# Mutating a minibinder against 2-keto-4-pentenoate hydratase

The target was 2-keto-4-pentenoate hydratase, an enzyme in the bacterial breakdown of aromatic compounds.

Target sequence: MSGMTAIEKLAERFAKASREGARIPLAKLEAEGLIPGTLAEGMAAQRDFAGYWGKPVAGWKLAIRPDGEAVGAPMFDCCEVNEANVASFPLHGTEGIEVEICFTLSADIPAAAEGPLTRADLMRYIDEVHLGVELLRYRLAEKNQVPFPLFLADRLANHGFAIGPQVDKGIVEVFAGNGDTLPQLVVTEESVELFSATVKHPNVDPLAPLLAFANGALNTGGILKTGNVVTTGSLCGALPGTLSVDTHIRLGSVGAFTLSGPKE

Its site consisted largely of loops, around P66, N144–P147, K200–V204 and S234–G237. Strands supplied residues such as I64, R65, E98 and F195, and a helix added F148 and F151.

Starting binder, 81 residues: MSYFQEADEKKEELDEEEIIEVFRLAAERAREKGYDEAAETFEEAAELVEENGLSDEVWYYVLEMYPEDLAEVLREYVRRK

This is the structural model for those sequences.
Amino acid sequence: MSGMTAIEKLAERFAKASREGARIPLAKLEAEGLIPGTLAEGMAAQRDFAGYWGKPVAGWKLAIRPDGEAVGAPMFDCCEVNEANVASFPLHGTEGIEVEICFTLSADIPAAAEGPLTRADLMRYIDEVHLGVELLRYRLAEKNQVPFPLFLADRLANHGFAIGPQVDKGIVEVFAGNGDTLPQLVVTEESVELFSATVKHPNVDPLAPLLAFANGALNTGGILKTGNVVTTGSLCGALPGTLSVDTHIRLGSVGAFTLSGPKE
Amino acid sequence: MSYFQEADEKKEELDEEEIIEVFRLAAERAREKGYDEAAETFEEAAELVEENGLSDEVWYYVLEMYPEDLAEVLREYVRRK
Repeated sequence: MSGMTAIEKLAERFAKASREGARIPLAKLEAEGLIPGTLAEGMAAQRDFAGYWGKPVAGWKLAIRPDGEAVGAPMFDCCEVNEANVASFPLHGTEGIEVEICFTLSADIPAAAEGPLTRADLMRYIDEVHLGVELLRYRLAEKNQVPFPLFLADRLANHGFAIGPQVDKGIVEVFAGNGDTLPQLVVTEESVELFSATVKHPNVDPLAPLLAFANGALNTGGILKTGNVVTTGSLCGALPGTLSVDTHIRLGSVGAFTLSGPKE
Repeated sequence: MSYFQEADEKKEELDEEEIIEVFRLAAERAREKGYDEAAETFEEAAELVEENGLSDEVWYYVLEMYPEDLAEVLREYVRRK
């Protein structure tokens, strides 16, 4: 009865851990030979996880590794601000939050083999730019103290994403260029300040991870689809927010909103 | 103040040679704790800075992955400086 590949078994384990609210010890995965050895295997586990999880991909978090290779992780649980400018995230268990700039896609981005795209080409695939928050939850007991392909298989700890208000696209060029004043980000839980600083994007250009992924070997096509939200890196790192109380996010004059967790 | 914010602020007090030293020290400390993946990341980051200079890409990758480990080493380093 063990006709499943190691990657299929790993994906099933992540789905089980997610449903049960459990974490998987690294030693258990090592003992069973389930550690992915490559970035492609890590992302294959994400693909197989989607089948066990049974929800469509709503978006992608994208990052560039220090060696320049871009990776992505699917986001399944996204929410949007309502008319009161509140995004209500439905899942319990949030362990951290990351404030980001994100993009909605107006069309499917082609496989890298059909490219490359220039930055100008990529802009034609961007519909709206939003302020947003990535929600984090680890499914590994050791969190990110594991081989990177395994952390990638854990979707880089993505729990979901809150799409905040649409913002002026010019903020992308403010981060990407030099000479304009970078905005100050303030994040508070009720009256407690979690973060306050002038911020940069970790890749300078907020589009850089999307461009790198779009042109990279891991974009085999059918990944970045119309209507997906794409987010490309935290302005503030991982803050210790759990959504037990409302969180207010303000990025200078660019935008602001309230993030709310499940009520119970 | 978050570890991310603390480290990012303390980084501004250091030049590139000092950042390389911080990454090397962080790698040594991670190895002593048995955190081999973190140690390899800090070692690789140090090598990249030596070869290419410090970039925001390298800095923020390390800071996002290991903010507490980095902040602790930075705190000690800046204090002794």

All structures and binding changes described here came from a computational model that assessed predicted interfaces, and none was measured. Each step applied a mutation to the working design, the best sequence so far, and was compared with it.

## 1. E37H

In the binder's third helix, E37 rested against target V146 and P147. Its replacement with histidine was predicted to make little difference and was not kept. The new side chain could not be placed reliably, so its contacts were unknown.

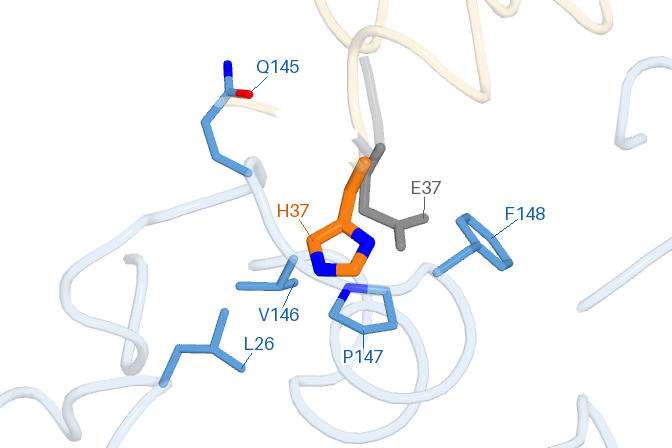
E37H, with the old side chain in gray, the new one in orange and target residues, including Q145, V146 and P147, in blue. These views use one predicted model apiece and draw its polar contacts as dashes; the text counts only contacts that most of the models share.

## 2. E37W

The same glutamate, beside target V146 and P147, became tryptophan. The calculation was indifferent to the change, and E37 stayed. The geometry was again uncertain, leaving no evidence that the large ring had found useful packing.

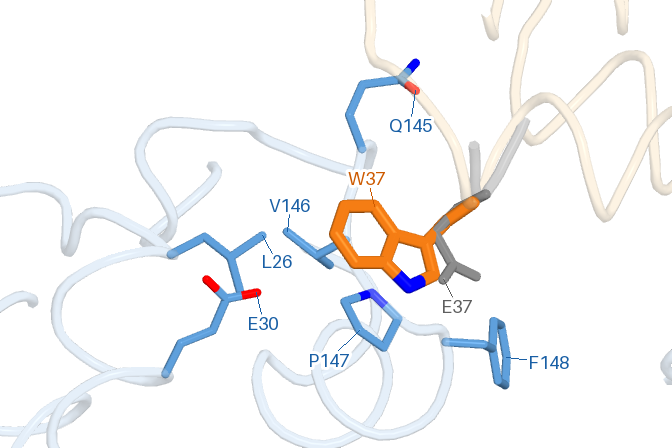
E37W beside target L26, E30 and Q145–F148.

## 3. E37D

Aspartate preserved the charge of binder E37 but shortened the side chain that met target V146 and P147. This variant was predicted to bind worse and was dropped. No dependable pose emerged. Since histidine and tryptophan had been tolerated, a loss of reach was a plausible but unconfirmed cause.

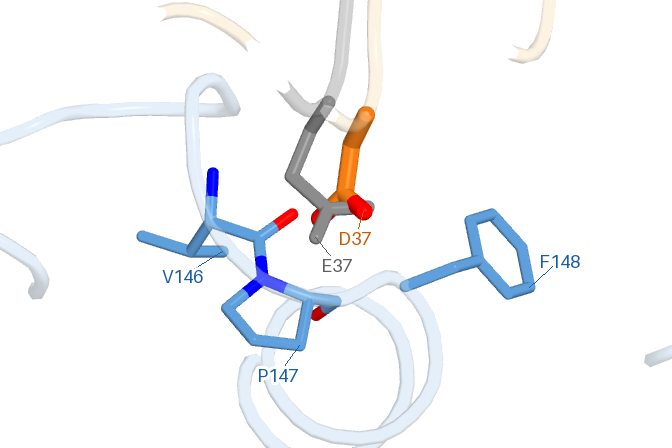
E37D with target V146, P147 and F148.

## 4. Y60F

Y60, in the binder's fourth helix, lay against target P202. Removing its hydroxyl was predicted to be harmless but offered no advantage, so tyrosine remained. Phenylalanine contacted target K200 and P202, suggesting that the ring alone sufficed for packing here.

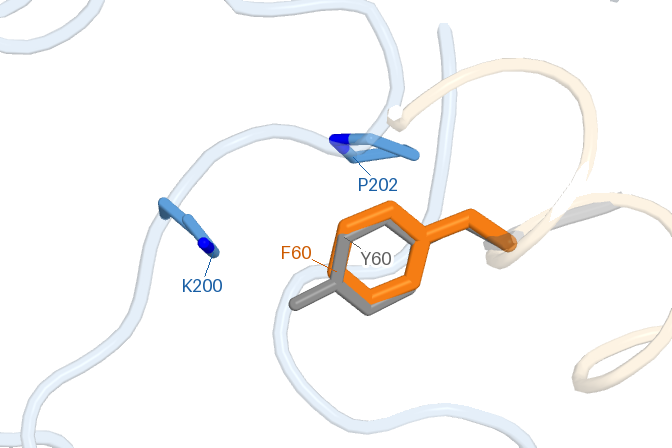
Y60F next to target K200 and P202.

## 5. E57N

Binder E57, also in the fourth helix, only grazed target P202 and N203. With asparagine in its place, the binder was predicted to bind far better, and this became the working design.

N57 packed against target I64 and formed hydrogen bonds with target N203 and the backbone of R65. A short, neutral amide can both donate and accept hydrogen bonds, and it probably fitted these partners better than a longer carboxylate that is costly to remove from water. The gain came even though binder E44 now lay near the similarly charged target D67.

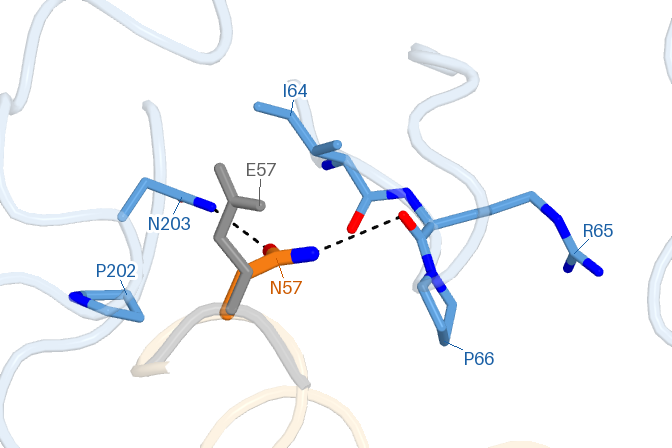
E57N among target I64, R65, P66, P202 and N203.

## 6. W59F

W59, a fourth-helix binder residue with no persistent target contact, was reduced to phenylalanine. The calculation strongly disfavored the mutation, and it was discarded. F59 also lacked a lasting contact, so the interface did not explain the loss. Tryptophan may have supported the binder's own fold.

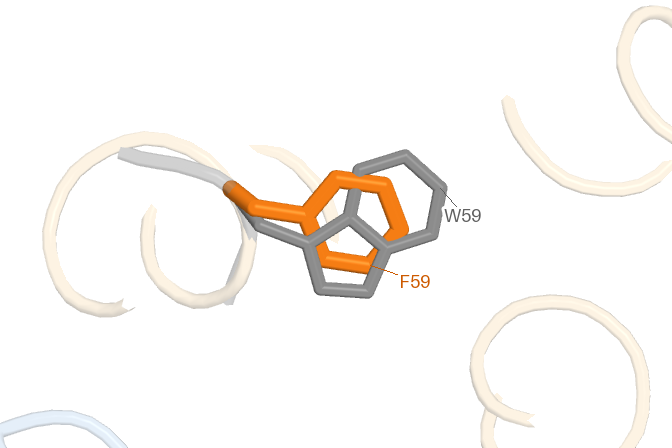
W59F, with no target residue close enough to be drawn.

## 7. E64R

On the binder's fourth helix, E64 sat near target E98, placing like charges together. Reversing its charge with arginine was expected to hurt, and glutamate was retained. R64 did form a salt bridge with E98, but it also approached the positive target K61. It probably exchanged one repulsion for another while adding bulk.

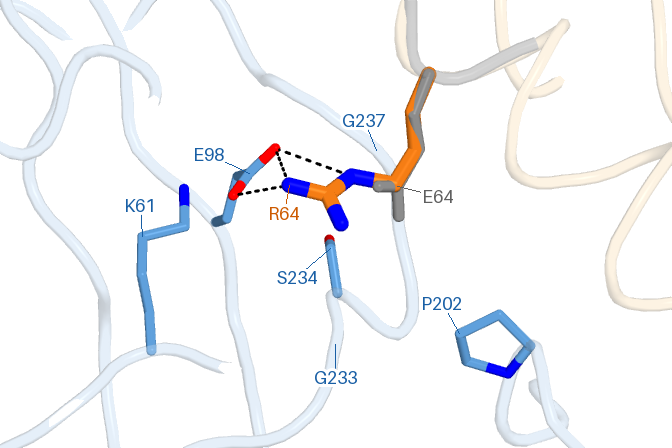
E64R near target K61, E98 and S234.

## 8. Y61V

Valine replaced binder Y61, which leaned from the fourth helix onto target R65 and P66. Predicted binding was far worse, so the mutation was rejected.

V61 reached only P66. Binder N57 lost its hydrogen bond to the target R65 backbone, and binder M65 lost its packing with target N144 and F151. New contacts did not compensate: binder Q5 met target A197, binder M65 met target P66, and binder E64 hydrogen-bonded to the target S234 backbone. The tyrosine apparently helped seat the whole helix, a role for which small, branched valine is poorly suited.

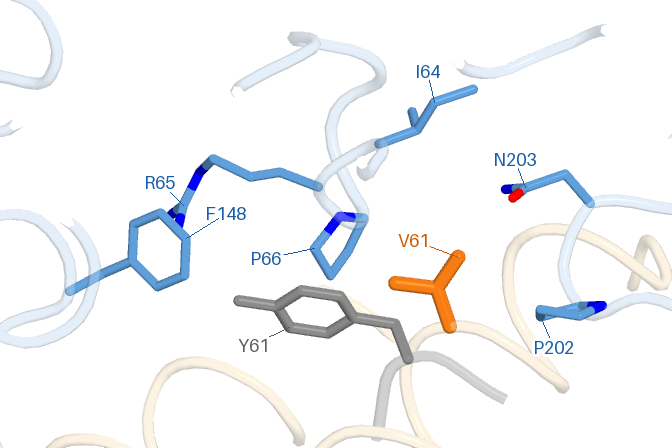
Y61V with target I64, R65, P66 and F148.

## 9. Y60D

In the working design, binder Y60 packed against target K200 and P202. Aspartate at this position was predicted to be very harmful and was not adopted. Its placement was uncertain, but the contrast with phenylalanine suggested that this patch needed a broad nonpolar surface more than a negative charge near the lysine.

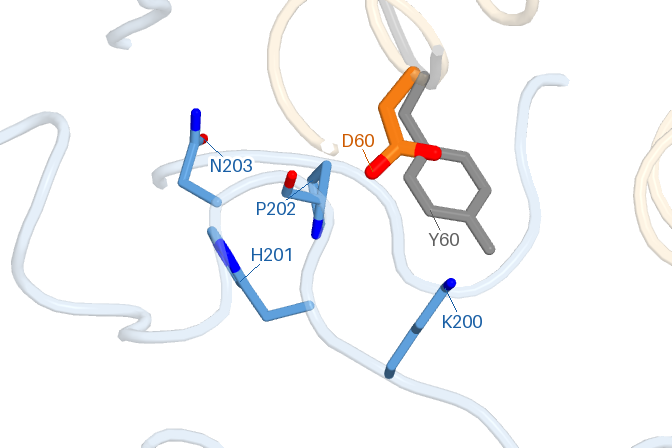
Y60D alongside the target stretch K200–N203.

## 10. M65Y

Binder M65, in the fourth helix, nestled against target N144 and F151, and its backbone hydrogen-bonded to N144. A change to tyrosine was heavily disfavored by the calculation, and methionine stayed. Y65 kept the backbone bond and the F151 contact but lost the packing on N144. A rigid ring probably followed this surface less closely than flexible methionine.

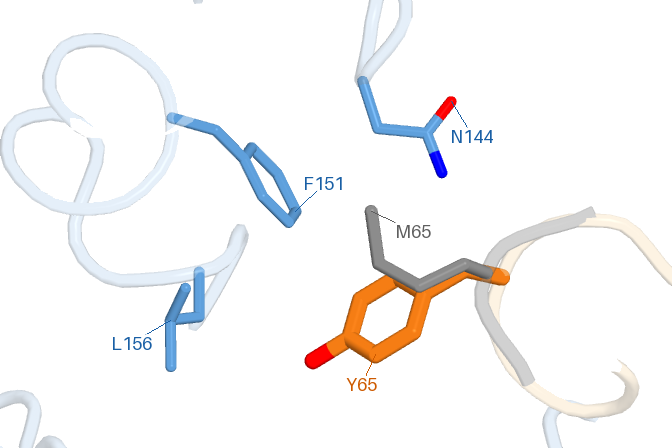
M65Y with target N144, F151 and L156.

## 11. S2F

S2, in the binder's N-terminal loop, made only glancing contact with target L239. Substituting phenylalanine was expected to hurt greatly, so serine was kept. F2 merely brushed target E193. Such faint contacts did not account for the size of the loss, although a large hydrophobic group may have been unsuitable at this end of the chain.

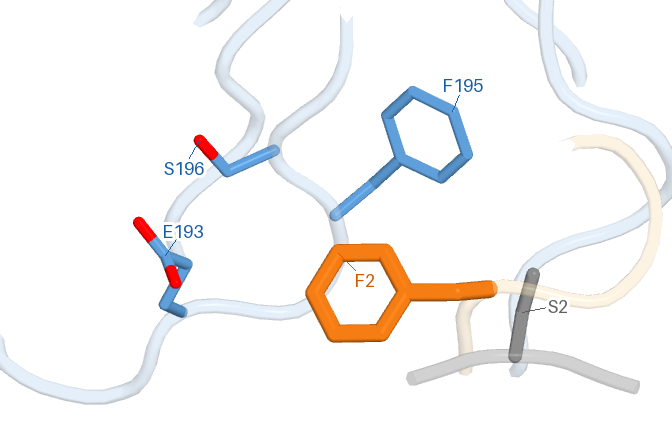
S2F near target E193, F195 and S196, with the old binder laid onto the new pose.

## 12. Y35R

Y35, in a binder loop, rested on target Q145 and was mutated to arginine. The change was predicted to be helpful and joined E57N in the working design.

R35 itself scarcely reached Q145, but binder E37 now packed against that target residue. The benefit may therefore have been indirect, arising from a local adjustment or from added positive charge on an acidic binder. The contacts did not settle the cause.

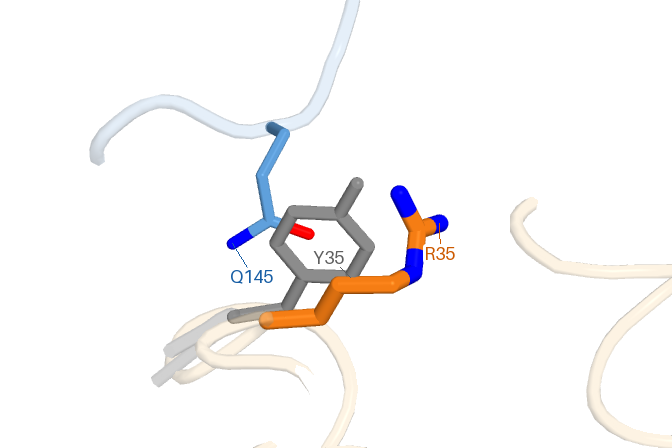
Y35R beside target Q145.

## 13. E37D

Binder E37, now touching target Q145, V146 and P147, was again shortened to aspartate. In this background the variant was predicted to bind far worse, and it was set aside. D37 held on to V146 and P147 but lost Q145, which binder Y66 contacted instead. As in step 3, the shorter reach offered a likely explanation.

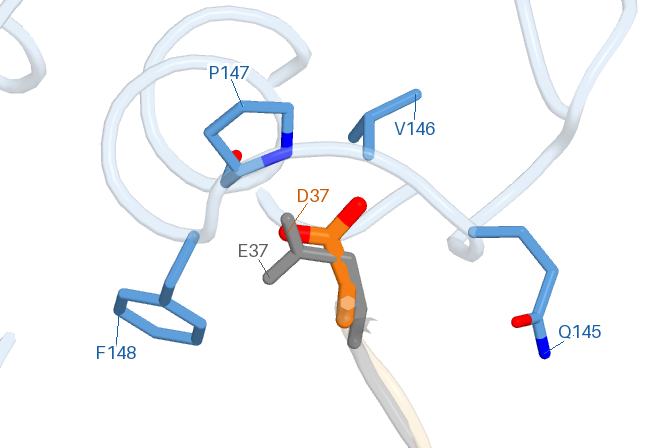
E37D with target Q145, V146, P147 and F148.

## 14. E64D

Binder E64, still close to the negative target E98, was changed to aspartate. Predicted binding was essentially unchanged, and the working design stood. D64 no longer lay near E98 and only skimmed target G237. Any relief from repulsion may have been offset by reduced contact.

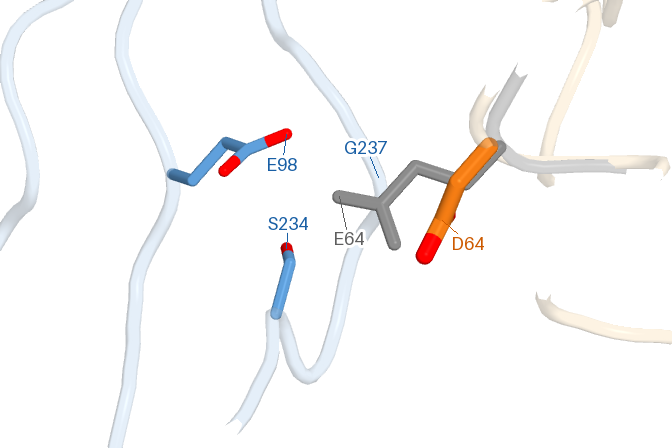
E64D near target E98, S234 and G237.

## The resulting design

The best design overall carried Y35R/E57N. It was predicted to bind far better than the starting binder, and its interface was modelled with confidence.

Final sequence: MSYFQEADEKKEELDEEEIIEVFRLAAERAREKGRDEAAETFEEAAELVEENGLSDNVWYYVLEMYPEDLAEVLREYVRRK

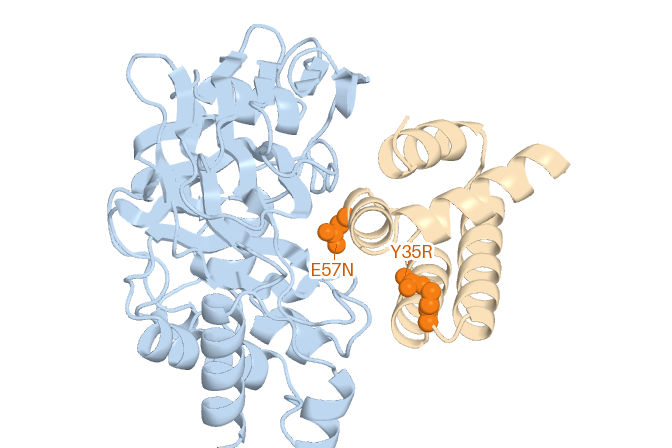
The whole final complex, with the target in pale blue, the binder in pale orange and the Y35R/E57N side chains as orange spheres.

## What this target wants from a binder

The predictions favored an interface centered on the binder's fourth helix. They preferred a short, neutral amide at position 57, hydrogen-bonded to target N203 and the R65 backbone. Position 60 accepted either tyrosine or phenylalanine against target K200 and P202. Tyrosine was favored at 61, over target R65 and P66, and flexible methionine at 65, against target N144 and F151. Outside this helix, arginine was preferred to tyrosine at 35, and glutamate at 37 spanned target Q145–P147.

Other modelled contacts were never tested by mutation. Binder F4 packed on target C236 and G237, binder Q5 engaged target F195 and the S196 backbone, binder L48 and V58 met target P66, and binder D56 formed a salt bridge with target K200.

In the binder, the predictions argued against aspartate at 37 or 60, valine at 61, tyrosine at 65, and phenylalanine at 2 or 59, even though those last positions had little or no target contact. At 64, either acidic residue was preferred to arginine, which faced both target E98 and K61. Overall, the calculation favored side chains whose length, shape and hydrogen bonding fitted their surroundings over those that merely offered an opposite charge to one target residue.